# Mutations in a nanobody designed against an ArsR family regulator

The target was an ArsR family transcriptional regulator from Negativicutes.

Target sequence: MTTLEGHASREIRGRIMKILKLNYPQQTGDKLIAEILLDAQYSTSPAAVETHLIYLREKGYITLEEAECLGVSRKLAKLLPKGIDLIEGNIPQDVGVDLDG

Starting nanobody, numbered sequentially along the chain: EVQLVESGGGLVQAGGSLRLSCAASGFTISDAIMDWYRQAPGKQRVVVASIFDNGRIYYSNSVKGRFTISRDNAKNTVYLQMNSLKPEDTAVYYCAAIAMGPTGDLKIYWGQGTQVTVSS

Folding the sequences together gives this model.
């Protein structure tokens, strides 16, 4: 896990979870997440953000819905109860999602 | 209108301390992710500390144990207490917020920045 998922990736996934919590219960688009992360100069890309979202979905923390807007495919993310519980410390921490640094 | 106004920067000797303040208006800081970023000369802007709406705190490894982020929700103000300062901490420090804007859109907002210079 650590060789495929460096410290930067775990930090980025933690930041994504916090962004999703802020906008909850509304869905948050992958493009907006990428804009926020890139503006903060995280070493990432729109493609990497999509990979992080898929990771979080597979862990059961978020839903990820496909949508189309003006002919452009988008992924819309929203926290599941397990994801909220992770952020709030109600379940054990996940080494793949660094919420505290 | 959303505004973030930093203060408390200046020139300080290595080993010294400074306390930065960020006064927010146009939104409630307890409803936002509040960040301190810094940009050193010739470097990218990077986050050094964050406080989440539920009070959860993040620090980068470069400042952990030396810097303390806090907030006063009644004054709508975020602080960064910087101790044991090193010349490497020399940067422009920015307050930032990820918050719901007046139109209901989630956005990132930036302060003007405050210069911190640490002399050896």
């Amino acid at each position: 896990m650590t060789t495929l998922e460096g410290h930067a990736s775990r930090e980025i996934r933690g930041r994504i979870m916090k962004i999703l919590k802020l906008n909850y219960p509304q869905q948050t688009g992958d493009k907006l997440i990428a804009e926020i992360l890139l503006d903060a100069q995280y070493s990432t890309s729109p493609a990497a953000v999509e990979t992080h979202l898929i990771y979080l979905r597979e862990k059961g923390y978020i839903t990820l819905e496909e949508a189309e807007c003006l002919g452009v495919s988008r992924k819309l993310a929203k926290l599941l109860p397990k994801g909220i519980d992770l952020i709030e410390g109600n379940i054990p921490q996940d080494v793949g999602v660094d919420l505290d640094g | 209108e959303v505004q973030l106004v930093e203060s408390g920067g200046g020139l300080v000797q290595a080993g010294g301390s400074l306390r930065l303040s960020c006064a927010a208006s146009g939104f409630t800081i307890s409803d936002a992710i509040m960040d301190w970023y810094r940009q050193a000369p010739g470097k990218q802007r990077v986050v050094v500390a964050s406080i989440f709406d539920n009070g959860r705190i993040y620090y980068s490894n470069s400042v952990k144990g030396r810097f303390t982020i806090s907030r006063d929700n009644a004054k709508n103000t975020v602080y960064l207490q910087m101790n044991s300062l090193k010349p490497e901490d020399t940067a422009v420090y920015y307050c930032a917020a990820i918050a719901m804007g007046p139109t209901g859109d989630l956005k990132i907002y930036w302060g003007q920045g405050t210069q911190v210079t640490v002399s050896s």

All structures and binding changes were computed, not measured in the lab.

## 1. R56I

The R56I variant was predicted to lose affinity relative to the starting design. In the binder's CDR2, R56 had formed a salt bridge with target D100, hydrogen-bonded to the backbone of target I87 and rested against target L99. Isoleucine can make neither polar contact, which may explain why the variant could not be placed reliably on the target. The starting design was retained.

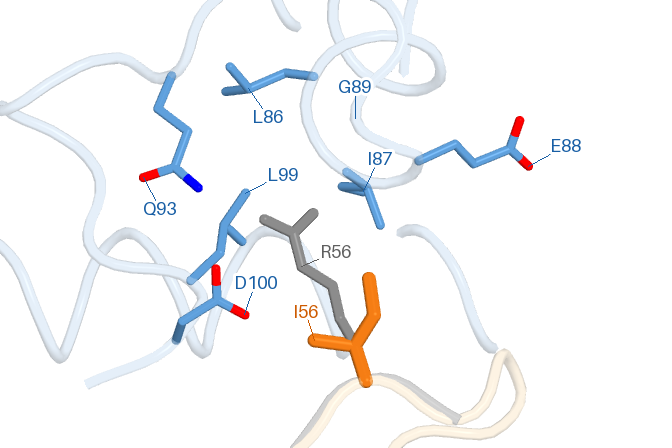
R56I overlaid on the earlier pose, with the old side chain in gray, the new one in orange and target residues, including I87, L99 and D100, in blue. In every panel, a dashed line is a polar contact in that particular model; the text counts only contacts that most of the models share.

## 2. I108F

With I108F, the binder was predicted to bind the target far more tightly. I108 in CDR3 had lain against target D39, whereas phenylalanine reached both D39 and A40, suggesting that the ring covered this helical surface better. Elsewhere, the binder's R56, Y59 and I98 gained contacts with target Q93, D100 and I19, respectively, while its R45 and W110 lost hydrogen bonds. I108F was carried forward.

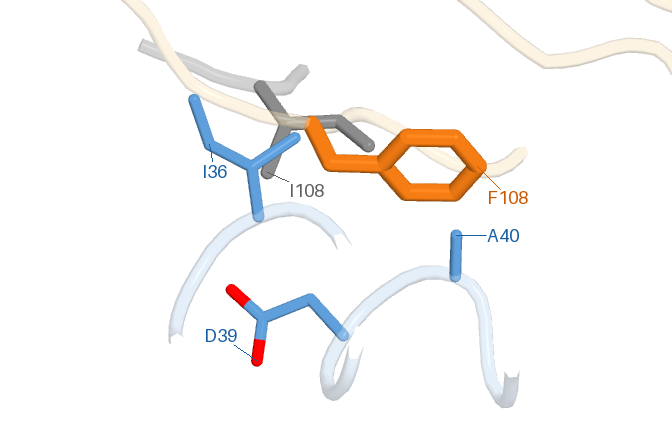
I108F beside target I36, D39 and A40.

## 3. S50W

The prediction for S50W was a large loss of binding against the best design so far. The small hydroxyl of S50 in CDR2 had hydrogen-bonded to target R15. Tryptophan removed that group and probably crowded the arginine, and no dependable model of the complex emerged. S50 was kept.

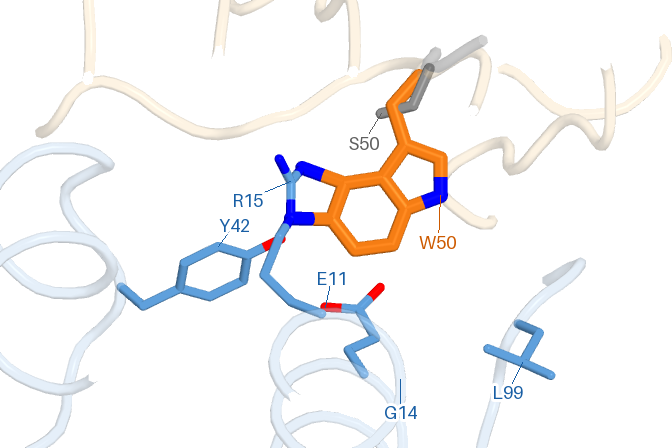
S50W with target E11, G14, R15, Y42 and L99.

## 4. F108P

F108P was evaluated for its effect on binding, and the prediction was strongly unfavorable. The CDR3 ring that had covered target D39 and A40 was gone, and the variant's position on the target was uncertain. Proline has less reach and restricts the backbone, so it may also have distorted the loop. F108 stayed.

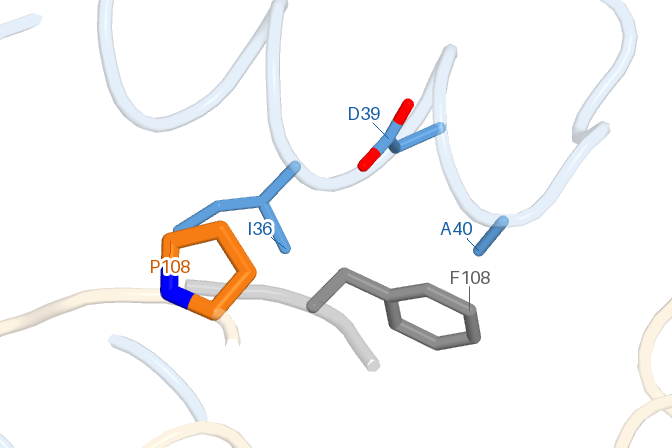
F108P near target I36, D39 and A40.

## 5. N54Y

Predicted affinity following N54Y, with the best design so far as reference, was roughly maintained. N54 in CDR2 had only grazed target I87 and E88, while tyrosine leaned on E88 and hydrogen-bonded to it. Other contacts shifted in both directions, and losses such as the backbone hydrogen bond between binder Y59 and target D100 may have offset the gains. The mutation was not adopted.

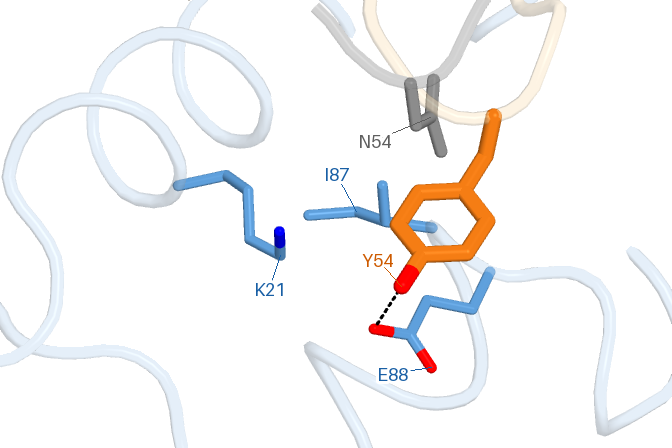
N54Y alongside target K21, I87 and E88.

## 6. N54D

The N54D variant lost predicted affinity. Like asparagine, aspartate at this CDR2 position made only marginal contact, now with target K21 and I87. Binder M100 gained contact with target N23, but binder R56 lost its hydrogen bonds to target L86 and Q93 and its packing against L99. A negative charge near target E88 may have unsettled the loop. N54 was retained.

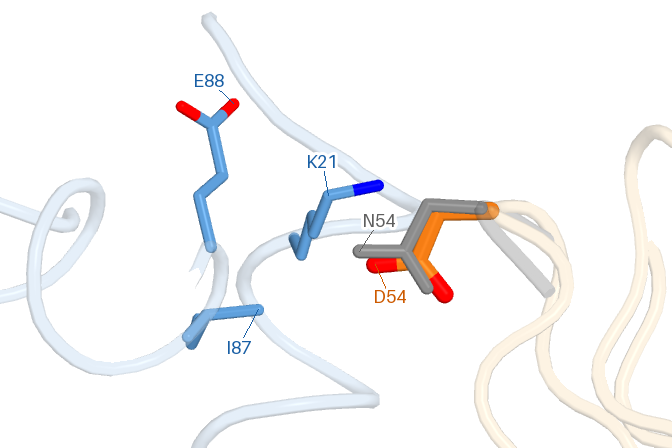
N54D with target K21, I87 and E88.

## 7. A32M

With A32M, the binder was expected to bind far less tightly. A32 in CDR1 had just brushed target L22, and the methionine variant had no well-defined binding mode. So slight a contact does not explain the loss, although the longer side chain may not have fitted within the loop. The mutation was discarded.

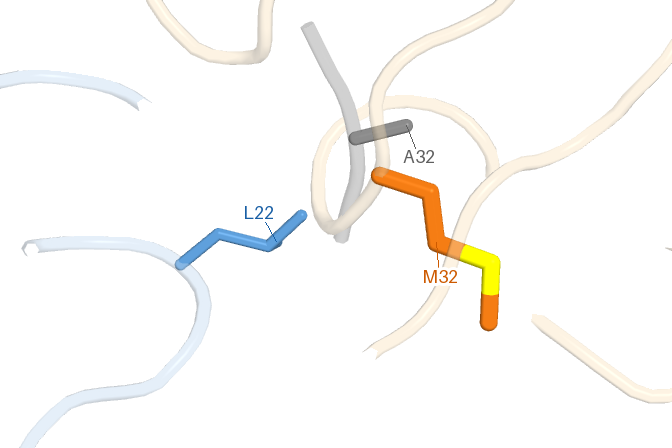
A32M near target L22.

## 8. F52L

The computed outcome for F52L was a gain in binding. Leucine in CDR2 lay against target K18, as phenylalanine had, and the contact changes arose elsewhere. Binder Y37 gained a hydrogen bond to target Y42. Binder R56 exchanged its hydrogen bonds to target L86 and Q93 for packing on E88 and a bond to its backbone, while binder D53 lost a salt bridge with target K21.

The smaller hydrophobic side chain may have let its neighbors settle better while still covering the lysine's nonpolar stem. F52L was carried forward alongside I108F.

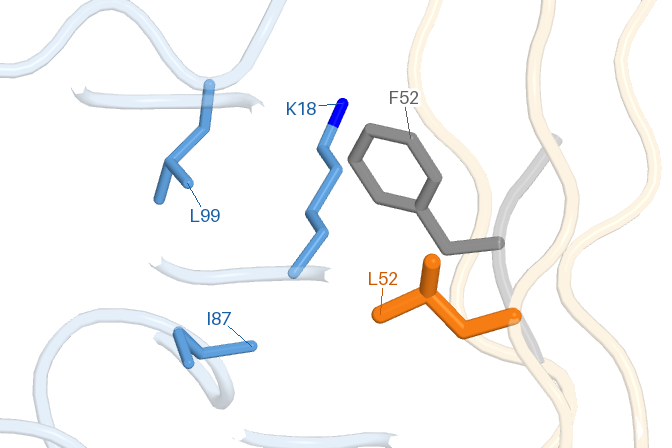
F52L with target K18, I87 and L99.

## 9. Y59F

Y59F was assessed for its effect on binding, and the prediction was neutral. With or without its hydroxyl, this CDR2 ring scarcely met target D100, suggesting that the hydroxyl contributed little to the interface. The best design so far was unchanged.

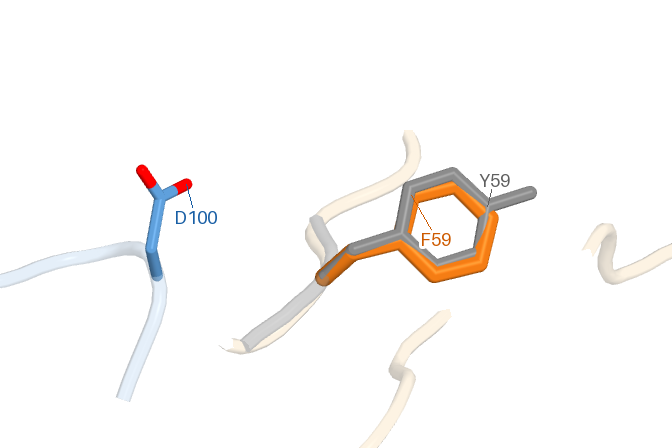
Y59F near target D100.

## 10. D35T

Following D35T, modelled affinity fell far below that of the best design so far. D35 in CDR1 had formed a salt bridge with target R15, and the variant yielded no trustworthy bound arrangement. Neutral threonine probably left the arginine's positive charge without its partner. D35 was kept.

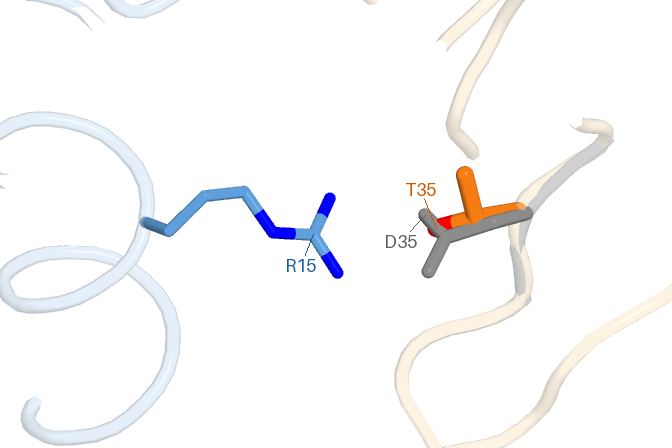
D35T superimposed on the earlier pose, with target R15.

## 11. Y58V

The Y58V variant showed a large drop in predicted affinity. In the best design so far, Y58 in CDR2 lay against target K18 and L99 and hydrogen-bonded to the backbone of target I87. Valine, shorter and without a hydroxyl, contacted target D100 instead. Binder Y37, S50 and R56 also lost hydrogen bonds, suggesting that the tyrosine helped seat the wider interface. Y58 stayed.

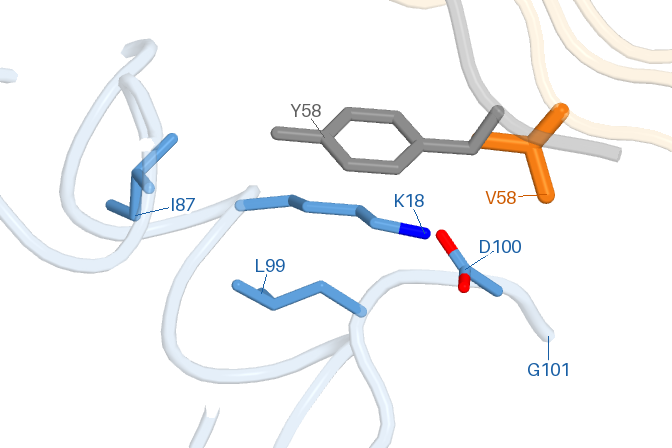
Y58V among target K18, I87, L99, D100 and G101.

## 12. D31Y

With D31Y, the binder was predicted to bind about as tightly as before. Both side chains at this CDR1 position made only glancing contact with target L22, so the site was probably too peripheral for the change in size and charge to matter. The mutation was not carried forward.

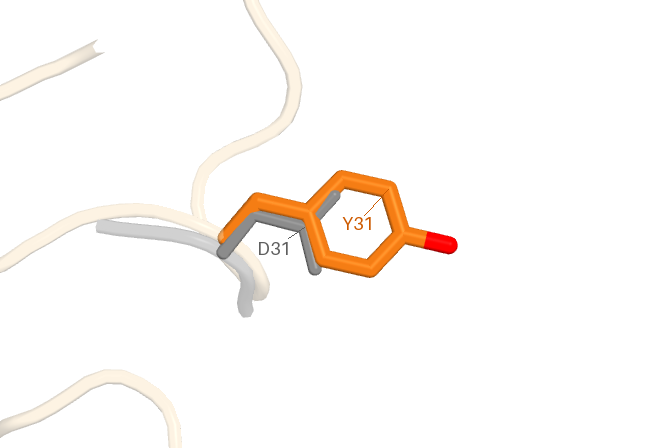
D31Y, with no target residue close enough to be drawn.

## 13. F108G

The prediction for F108G was a loss of binding. By this stage, F108 in CDR3 covered target I36, D39 and A40, whereas glycine hardly reached D39. Nearby, binder W110 changed how it hydrogen-bonded to target D39 and lost contact with target Q41. As with proline, removing the ring probably left the helical patch poorly covered. F108 was retained.

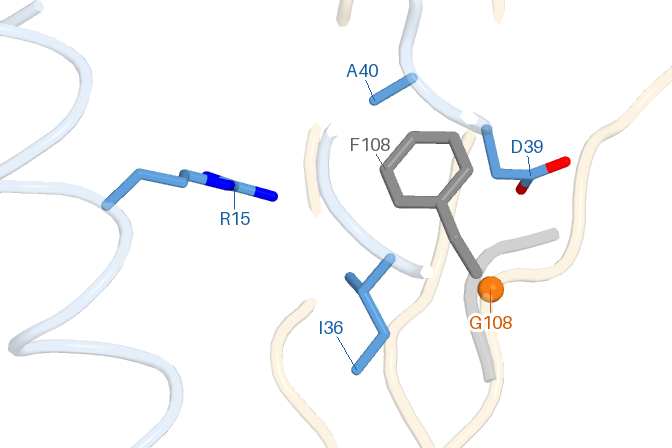
F108G with target R15, I36, D39 and A40.

## 14. I33N

When I33N was evaluated, its computed effect on binding was neutral. I33 in CDR1 had rested against target K18 and L22. Asparagine kept the L22 contact and hydrogen-bonded to the K18 backbone, so a polar contact may have compensated for the lost packing. The mutation was not adopted.

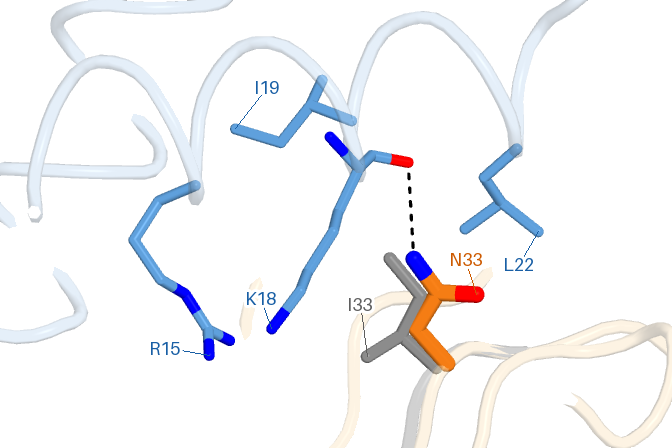
I33N beside target R15, K18, I19 and L22.

## 15. I33L

Predicted affinity following I33L stayed about level with the best design so far. Leucine at this CDR1 position contacted target K18 but no longer L22. Target R15 hydrogen-bonded to binder Y37 in place of S50, binder D53 regained its salt bridge with target K21, and binder L52 lost contact with target K18. These changes apparently balanced out, and I33 was kept.

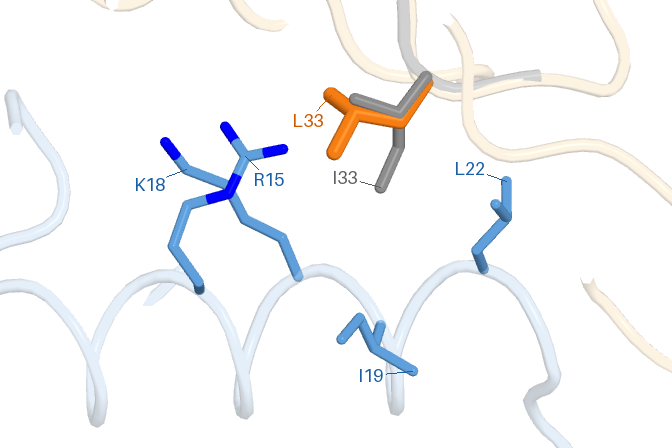
I33L with target R15, K18, I19 and L22.

## 16. D35Y

The D35Y variant was predicted to lose a great deal of affinity. The mutation removed the CDR1 carboxylate that had paired with target R15, and the binder could not be positioned with any certainty. Since small threonine and bulky tyrosine both fared badly, the missing charge was a likelier cause than size alone. D35 remained.

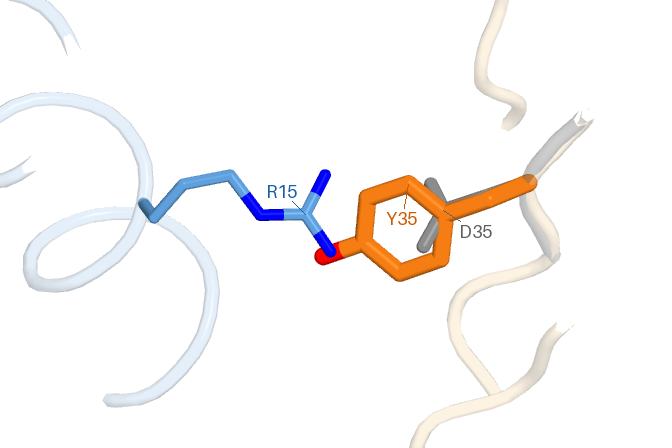
D35Y overlaid on the earlier pose, with target R15.

## 17. D53M

With D53M, the binder was expected to hold the target far less tightly. D53 in CDR2 had lain against target L22, and the variant gave no reliable complex. That contact does not explain the loss, since methionine would ordinarily suit a leucine neighbor. Aspartate may instead have supported the loop's shape or complemented the charge of target K21. The mutation was discarded.

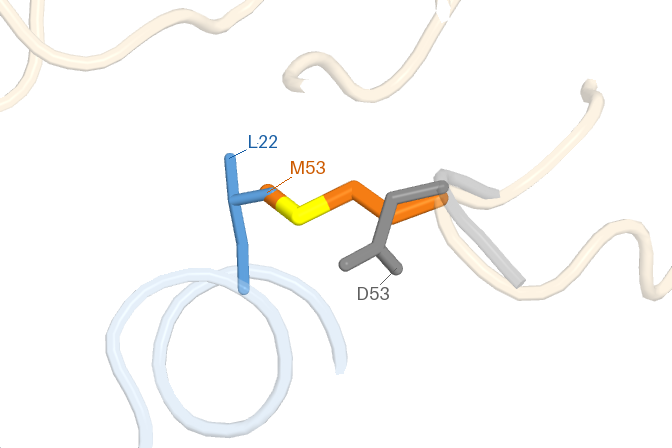
D53M superimposed on the earlier pose, with target L22.

## The final design and what the target favors

The best design overall was F52L+I108F, with a confidently modelled interface and predicted binding far better than at the start.

Final sequence: EVQLVESGGGLVQAGGSLRLSCAASGFTISDAIMDWYRQAPGKQRVVVASILDNGRIYYSNSVKGRFTISRDNAKNTVYLQMNSLKPEDTAVYYCAAIAMGPTGDLKFYWGQGTQVTVSS

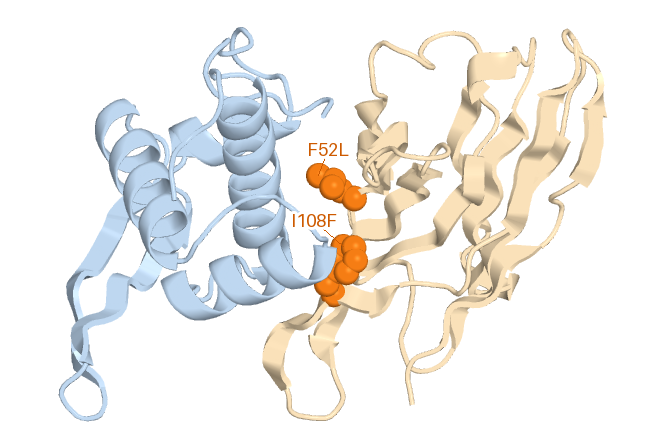
The final complex, with the target in pale blue, the binder in pale orange and the F52L+I108F side chains as orange spheres.

The predictions favored an acidic side chain at binder position 35 and a small hydrogen-bonding one at 50, both facing target R15. They also favored an aromatic ring at 108 over target I36, D39 and A40, and leucine rather than phenylalanine at 52 against target K18. Arginine at 56 and tyrosine at 58 supplied the reach and polar groups to bond with the target backbone around I87. Binder I98 and L106 added hydrophobic contact around target L22, and framework residues Y37, R45, K64 and W110 also met the target, although none of these was mutated.

The predictions argued against neutralizing binder D35, placing bulky side chains at 32 or 50, removing the ring at 108, or putting short hydrophobic residues at 56 or 58. Methionine at 53 and aspartate at 54 were also disfavored. The mutations tried at 31, 33 and 59, and tyrosine at 54, were tolerated without predicted benefit, even where they added a hydrogen bond.